# Side-chain swaps in an antibody Fv against a DUF4258 protein

The site on this bacterial DUF4258 domain-containing protein posed a mixed chemical problem. Its helices and loops placed hydrophobic side chains among charged and polar ones, so a binder had to cover the former while leaving the latter with partners or access to water.

Target sequence: MKCSQYFLSTRQRPDRQAIALEWIEEVVDHPEHRLHQSDGRLRLWARVPQAEGRWLRVVLLEDGETVHNAFFDRSFRP

Starting Fv: VH: QVQLQQSGAELVRPGTSVKMSCKAAGYRFSYHNIGWIKQRPGHGLEWIGDILTLFDVINYNEKFKVKATLTADTSSVTAYMQLSSLTSEDSAIYYCTRGTPSRGFYWGQGTLVTVSA VL: DIVMTQSPSSLAMSVGQKVTLSCKSSQSLFFSKDGKKYLAWYQQKPGQSPKMLVYFASTRDSGVPDRFIGSGSGTDFTLTISSVQAEDLADYFCQQGYSSPYTFGAGTKLELK

Co-folded model of the target and the binder:
């Protein structure tokens, strides 16, 4: 799993540390929903059973594999 | 349960170095931070730093950045800490940990280091 | 650095009594974006390594008995043992996970009469 420098820098936040890297991998490998952004990035979503079924958003760079961002998305409505 | 197996006690002389190990079992080694914590009577518990091999990230408490060097070998699922220029102040129990500071630590059994002239 | 202050430093109690341990942080451990409080509690029995009891201030770790109750807000946190058992003889430490360097309280030693 590859990541951007932005992802590494934001992971120092306590709320971002709490998101297991395995959960991010699971969203990337088995997304329940996806959206292509106008800037070429990909948004992927899946529920995380270990986190009360919350929706985890993972943003990939345009290469489709580099993790740029990951956070629980309270606003997502599938 | 997470299993962390630390190397045995060390009796060493001032001015030398010591390297201790922490073998992690049970989970994907590269996906988890392995941290180190010093325990000394009268000084409590002090976080030294951690290593995350998936992204080659090492974080140090600034207090320990010169004293401690953290490394890891993913193929043997083992993390290491080397302490340099030992003094009596370095005599302590050193724990390795798994988990993150925000979610809490699971601890190895500890390695006793005794620095004696 | 965030300073963690625990009180009392030691306490002697009888089996079955309720005990409340205090932990105060020099700045808030509350993160507004997720609503969580980044405080953990550990138990260290004589001759053993620490064991996690509570994380996020109030969530018990798996396998921890219901008598261990974490609570608190902002800078003031407590660990309550609702009915102390003989096996609860230990040192108890709090730890902040809010920002690096991550720091611990000096501990409270719980002794039985």
């Amino acid at each position: 799993m590859k990541c951007s420098q932005y992802f590494l820098s934001t992971r120092q936040r306590p709320d971002r540390q709490a998101i297991a890297l395995e959960w991010i991998e699971e969203v990337v490998d088995h997304p329940e929903h996806r959206l292509h952004q106008s800037d070429g990035r990909l948004r992927l979503w899946a529920r995380v059973p270990q986190a009360e079924g919350r929706w985890l958003r993972v943003v990939l760079l345009e290469d489709g594999e580099t993790v740029h961002n990951a956070f629980f998305d309270r606003s997502f409505r599938p | 349960q997470v299993q962390l197996q630390q190397s045995g006690a060390e009796l060493v002389r001032p001015g030398t170095s010591v390297k201790m190990s922490c073998k992690a079992a049970g989970y994907r080694f590269s996906y988890h931070n392995i941290g180190w914590i010093k325990q000394r009577p009268g000084h409590g518990l002090e976080w030294i730093g951690d290593i995350l091999t998936l992204f080659d990230v090492i974080n140090y408490n600034e207090k320990f950045k010169v004293k401690a060097t953290l490394t890891a070998d993913t193929s043997s699922v083992t993390a290491y800490m080397q302490l340099s220029s030992l003094t009596s102040e370095d005599s302590a129990i050193y724990y390795c940990t798994r988990g993150t500071p925000s979610r809490g630590f699971y601890w190895g059994q500890g390695t006793l280091v005794t620095v004696s002239a | 650095d965030i300073v963690m202050t625990q009180s009392p430093s030691s306490l002697a109690m009888s089996v079955g009594q309720k005990v409340t341990l205090s932990c105060k942080s020099s700045q808030s451990l509350f993160f507004s974006k997720d609503g969580k409080k980044y405080l953990a509690w550990y138990q260290q029995k004589p001759g053993q390594s620490p064991k996690m009891l509570v994380y996020f201030a109030s969530t018990r770790d798996s396998g921890v008995p219901d008598r261990f109750i974490g609570s608190g807000s902002g800078t003031d946190f407590t660990l309550t043992i609702s009915s102390v058992q003989a096996e609860d003889l230990a040192d108890y430490f709090c730890q902040q996970g809010y920002s690096s360097p991550y720091t611990f309280g000096a501990g409270t030693k719980l002794e039985l009469k």

Residues are numbered sequentially along each chain, not by an antibody scheme. Binder residues carry VH or VL, and unprefixed residues belong to the target. Each round was compared with the parent, the best design up to that point. All structures and effects came from computation, and none was measured in the laboratory.

## Round 1: VH Y31G/V57L

VH Y31G/V57L was predicted to weaken binding greatly. In the parent, VH Y31 lay against L21, E22 and E25 and hydrogen-bonded to E25, while VH V57 touched L8. The variant could not be placed reliably. Losing the aromatic side chain was a plausible cause, though the longer leucine may have contributed.

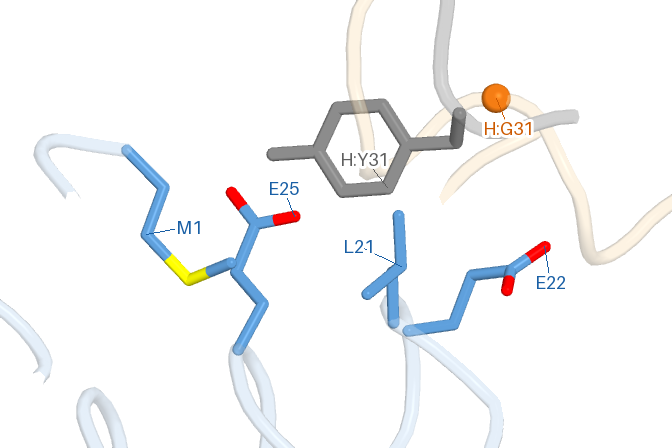
VH Y31G near M1, L21, E22 and E25, with the old side chain gray, the new one orange and target residues blue. These views use one predicted model apiece and draw its polar contacts as dashes; the description keeps to bonds found in a majority of the models.

## Round 2: VH Y31F/VL F31N

Predicted binding fell sharply with VH Y31F/VL F31N, and no dependable pose emerged. The first swap removed the hydroxyl that bonded to E25. The second put a small amide in place of a ring covering R13, P14 and D15. Either loss could have been responsible.

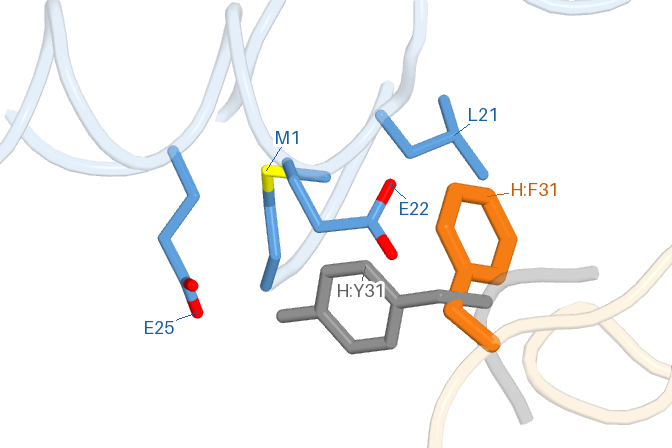
VH Y31F overlaid on the parent's pose, with M1, L21, E22 and E25.

## Round 3: VH L52I/VL Y98V

The pair VH L52I/VL Y98V was predicted to weaken binding. Isoleucine at VH 52 still met L21, and valine at VL 98 grazed P14 as tyrosine had, so the contacts did not explain the decline.

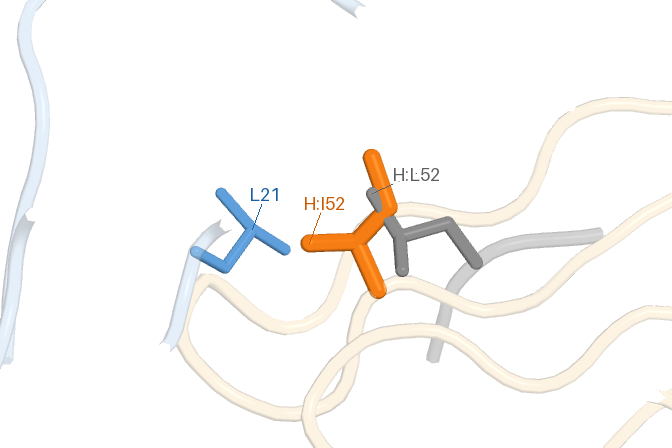
VH L52I beside L21.

## Round 4: VH H32Y/S102N

With VH H32Y/S102N, modelled binding became much weaker. VH Y32 kept the hydrogen bond to E22 and added packing there. VH N102 stayed against P14 and Q17 but lacked serine's hydrogen bond to Q17, and VL Y102 lost its own bond to that residue. This suggested that asparagine disturbed the fit around Q17, although neither swap was tested alone.

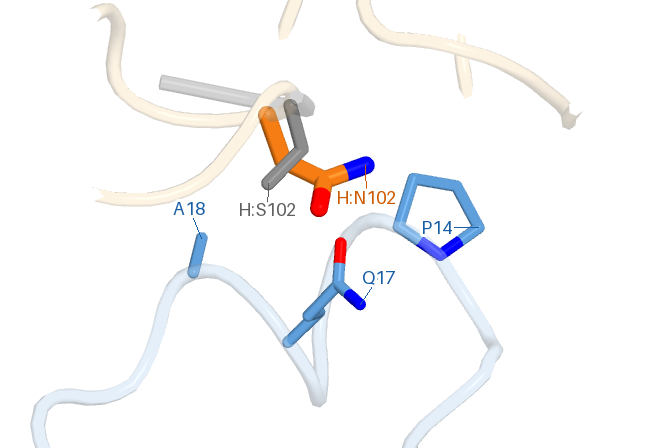
VH S102N with P14, Q17 and A18.

## Round 5: VL G97F

On its own, VL G97F was predicted to weaken binding severely. This CDR-L3 glycine had only brushed P14, and the variant gave no trustworthy complex. There may have been no room for a ring, or the loop may have needed glycine's backbone freedom.

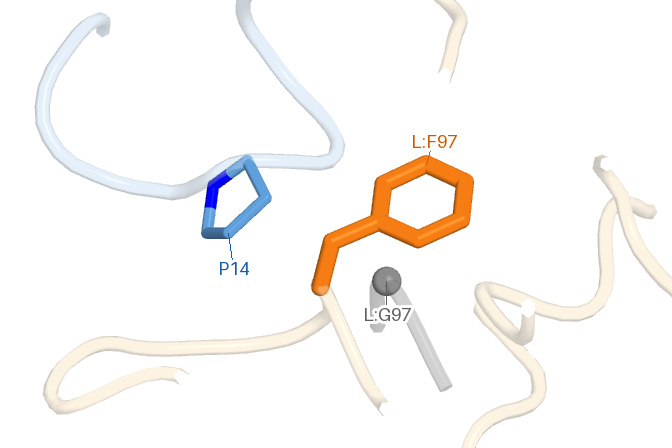
VL G97F near P14.

## Round 6: VH P101L

VH P101L brought a large predicted loss of binding and left the pose uncertain. The proline had made only glancing contact with Q17, so its value probably lay in shaping CDR-H3, which a bulkier, more flexible leucine might not reproduce.

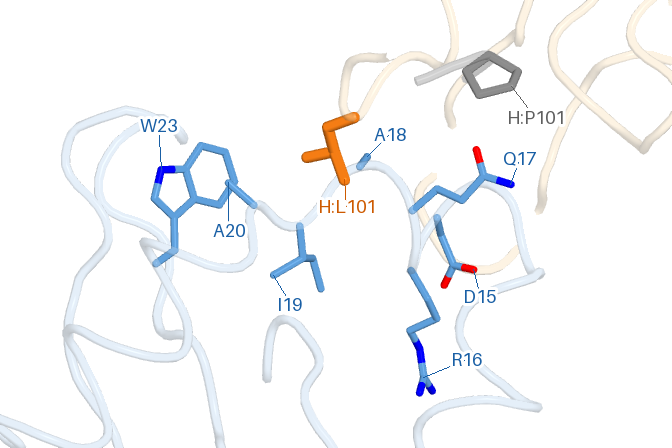
VH P101L overlaid on the parent's pose, with D15 through A20 and W23.

## Round 7: VH R28S

Binding was predicted to weaken greatly after VH R28S. The arginine had formed a salt bridge with E25, which a short, neutral serine cannot make. Loss of that charge pair was the likeliest explanation, though there was no reliable pose to confirm it.

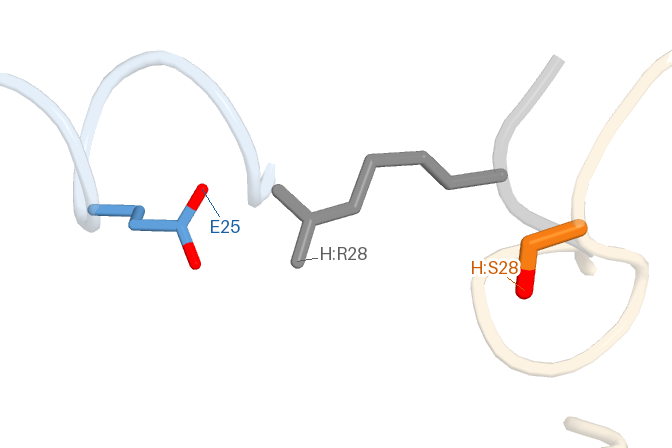
VH R28S overlaid on the parent's pose, with E25.

## Round 8: VL Y38R

VL Y38R weakened computed binding substantially, leaving no credible placement. The tyrosine had rested on P14 while hydrogen-bonding to the D15 backbone. Arginine can also donate hydrogen bonds, but it presumably could not replace an aromatic face against proline.

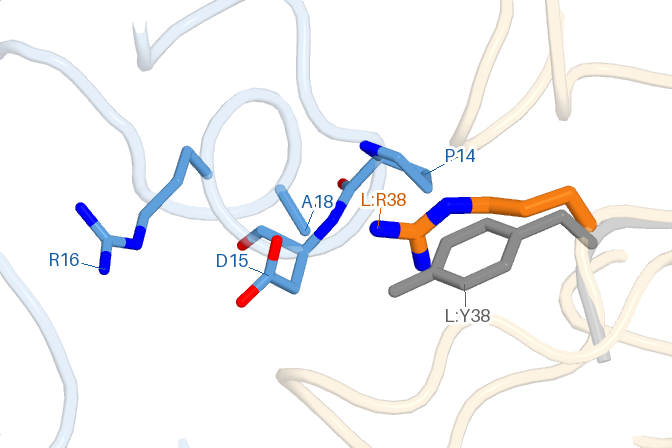
VL Y38R overlaid on the parent's pose, with P14, D15, R16 and A18.

## Round 9: VH S102T

The swap VH S102T was predicted to weaken binding sharply. Serine had fitted against P14 and Q17 and hydrogen-bonded to the latter. Threonine keeps the hydroxyl and adds only a methyl group, so the lack of a reliable pose suggested a space too tight for branching.

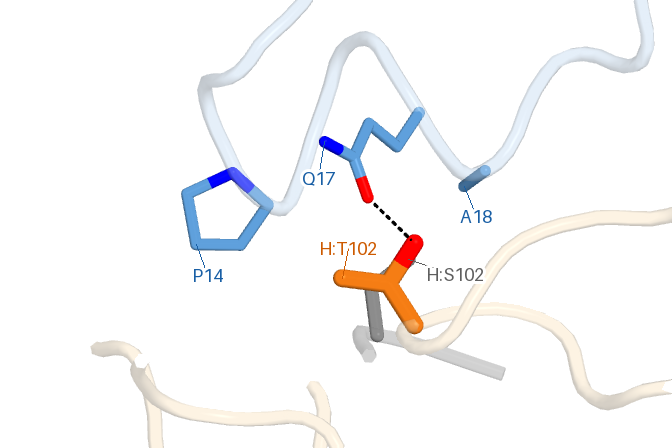
VH S102T with P14, Q17 and A18.

## Round 10: VH P101G/VL D34H

Much weaker binding was predicted for VH P101G/VL D34H, whose pose was unresolved. VH P101 had skimmed Q17, and VL D34 had lain against D15. Glycine may have loosened CDR-H3, consistent with round 6, but the histidine's share could not be separated.

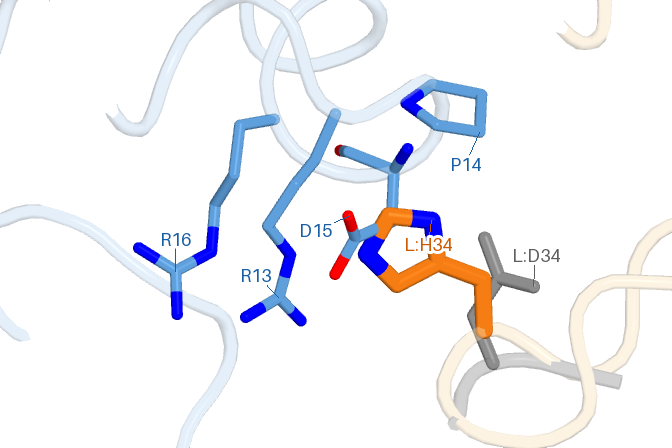
VL D34H overlaid on the parent's pose, with R13, P14, D15 and R16.

## Round 11: VH S102A/VL Y98A

VH S102A/VL Y98A left predicted binding essentially unchanged and was not kept. VH A102 retained the packing on P14 and Q17 and made a backbone hydrogen bond with Q17, while VH T100 settled against Q17. VL A98, like the tyrosine, hardly reached P14. The serine hydroxyl thus appeared dispensable.

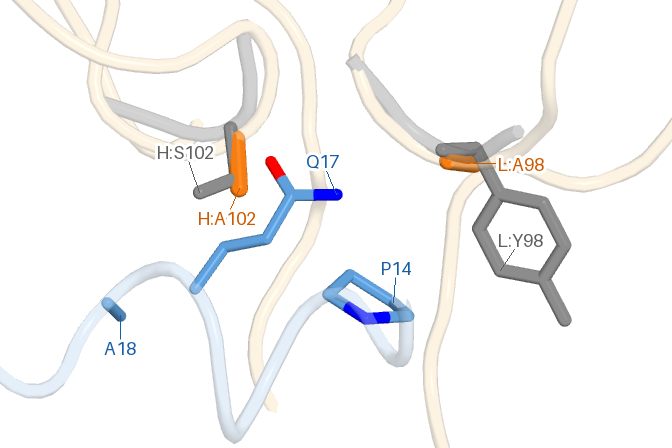
VH S102A/VL Y98A with P14, Q17 and A18.

## Round 12: VH S102A/VL K33S

VH S102A/VL K33S was predicted to strengthen binding and replaced the starting design as parent. The alanine made the same contacts as in round 11. VL K33 had only grazed R13, another positive residue, whereas VL S33 hydrogen-bonded to it and made a backbone hydrogen bond with R74. A small, neutral side chain plausibly suited these arginines better, though its effect was not isolated.

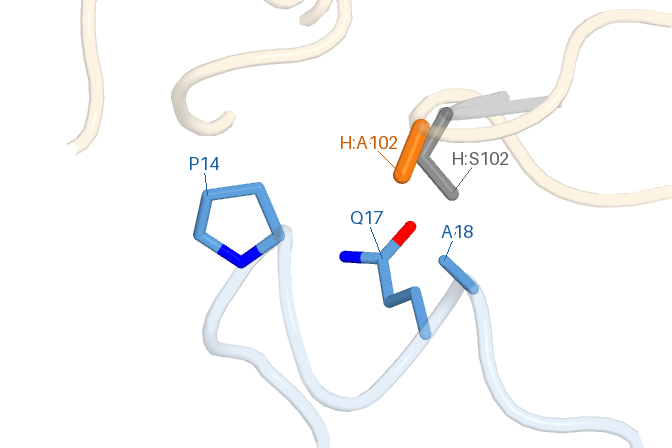
VH S102A with P14, Q17 and A18.

## Round 13: VH T100P/R103V

Modelled binding strengthened with VH T100P/R103V, and both swaps were carried forward. Proline packed against Q17, which threonine had scarcely touched, and valine met A18, where arginine had found no stable contact. Together they seemed to give CDR-H3 a closer nonpolar fit, outweighing the lost backbone bond between VL S33 and R74.

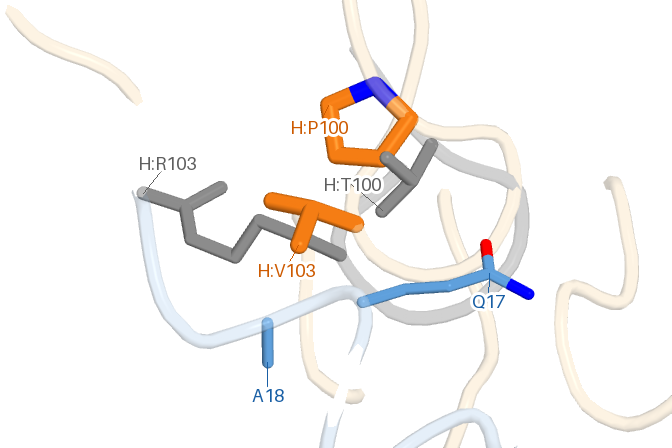
VH T100P/R103V with Q17 and A18.

## Round 14: VH Y31F/F55Y

VH Y31F/F55Y was predicted to weaken binding. VH F31 still covered L21, E22 and E25 but lost the E25 hydrogen bond and the M1 contact. VH Y55 bonded to the backbones of M1 and C3 and touched K2, C3 and L8, giving up packing on M1, F7 and L21. VL S33 also gained a bond to D15. The new polar contacts apparently did not repay the losses.

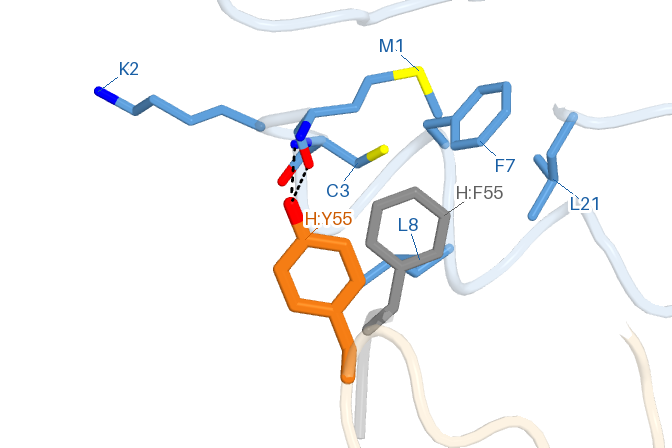
VH F55Y with M1, K2, C3, F7, L8 and L21.

## Round 15: VH N33P

Stronger binding was predicted for VH N33P, which became the parent. Neither asparagine nor proline touched the target consistently. However, VH N59 gained a hydrogen bond to Q12, and the backbone bond between VL S33 and R74 returned. Proline may have acted indirectly, by restraining CDR-H1 and adjusting how the Fv sat.

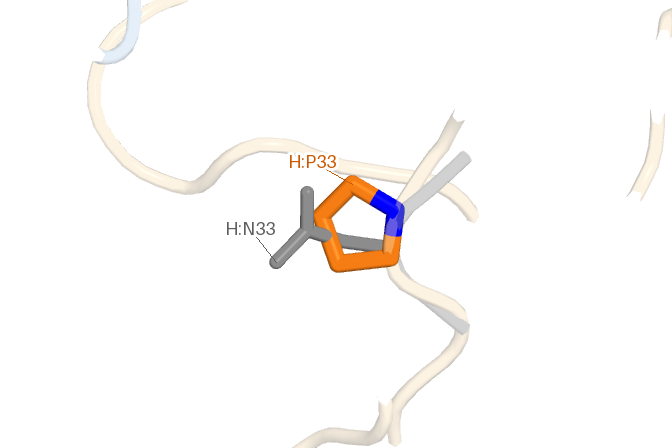
VH N33P, with no target residue close enough to be drawn.

## Round 16: VH P100L/A102P

VH P100L/A102P weakened predicted binding greatly. Leucine contacted A18 and A20 instead of Q17. VH P102 remained against P14 and Q17 but lost the backbone hydrogen bond, possibly because proline has no amide hydrogen to donate. The bond from VH N59 to Q12 also disappeared. Either swap could have driven the decline.

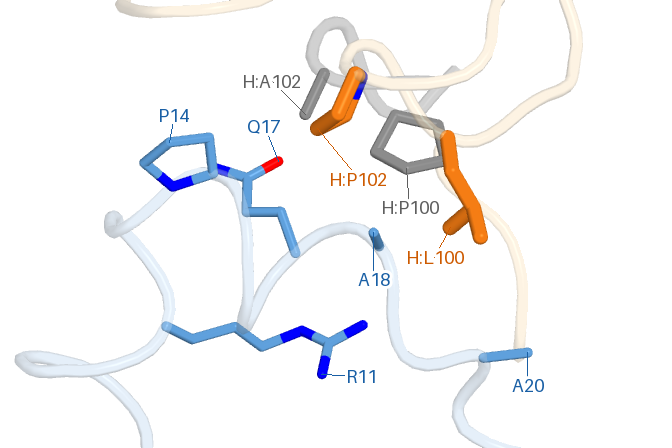
VH P100L/A102P with R11, P14, Q17, A18 and A20.

## Round 17: VH Y31D/A102I

For VH Y31D/A102I, the prediction was far weaker binding, with no convincing pose. Aspartate replaced a well-packed ring with a negative charge near E22 and E25, and isoleucine added branched bulk where alanine had fitted against P14 and Q17. Repulsion and crowding were both plausible.

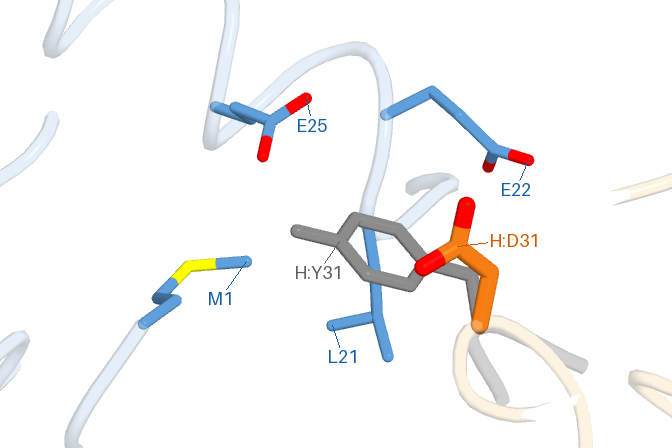
VH Y31D overlaid on the parent's pose, with M1, L21, E22 and E25.

## The final design and the target's preferences

The best design came from round 15 and carried VH N33P/T100P/S102A/R103V with VL K33S. It had a confidently modelled interface and was predicted to bind far more strongly than the starting Fv.

Final Fv: VH: QVQLQQSGAELVRPGTSVKMSCKAAGYRFSYHPIGWIKQRPGHGLEWIGDILTLFDVINYNEKFKVKATLTADTSSVTAYMQLSSLTSEDSAIYYCTRGPPAVGFYWGQGTLVTVSA VL: DIVMTQSPSSLAMSVGQKVTLSCKSSQSLFFSSDGKKYLAWYQQKPGQSPKMLVYFASTRDSGVPDRFIGSGSGTDFTLTISSVQAEDLADYFCQQGYSSPYTFGAGTKLELK

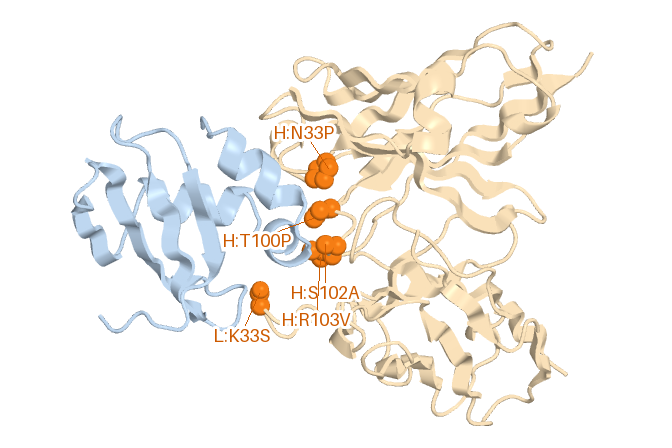
The final complex, with the target pale blue, the binder pale orange and side chains that differ from the start as orange spheres.

At the acidic patch of E22 and E25, the predictions favored arginine at VH 28 and tyrosine at VH 31, with VH H32 bonding to E22. The hydrophobic patch around F7, L8 and L21 was covered by VH L52, VH F55 and VH V57, although none was varied alone. Around P14 and D15, the favored design kept the rings of VL F31 and VL Y38, with a neutral serine at VL 33 facing R13.

Near Q17 and A18, the predictions favored a compact, largely nonpolar CDR-H3: prolines at VH 100 and VH 101, a residue as small as alanine or serine at VH 102, and valine at VH 103. Proline at VH 33 and glycine at VL 97 were preferred despite little or no target contact, perhaps for loop shape. The predictions argued against bulk, branching or proline at VH 102, against removing the partners of E25, and against trading aromatic packing for polar groups.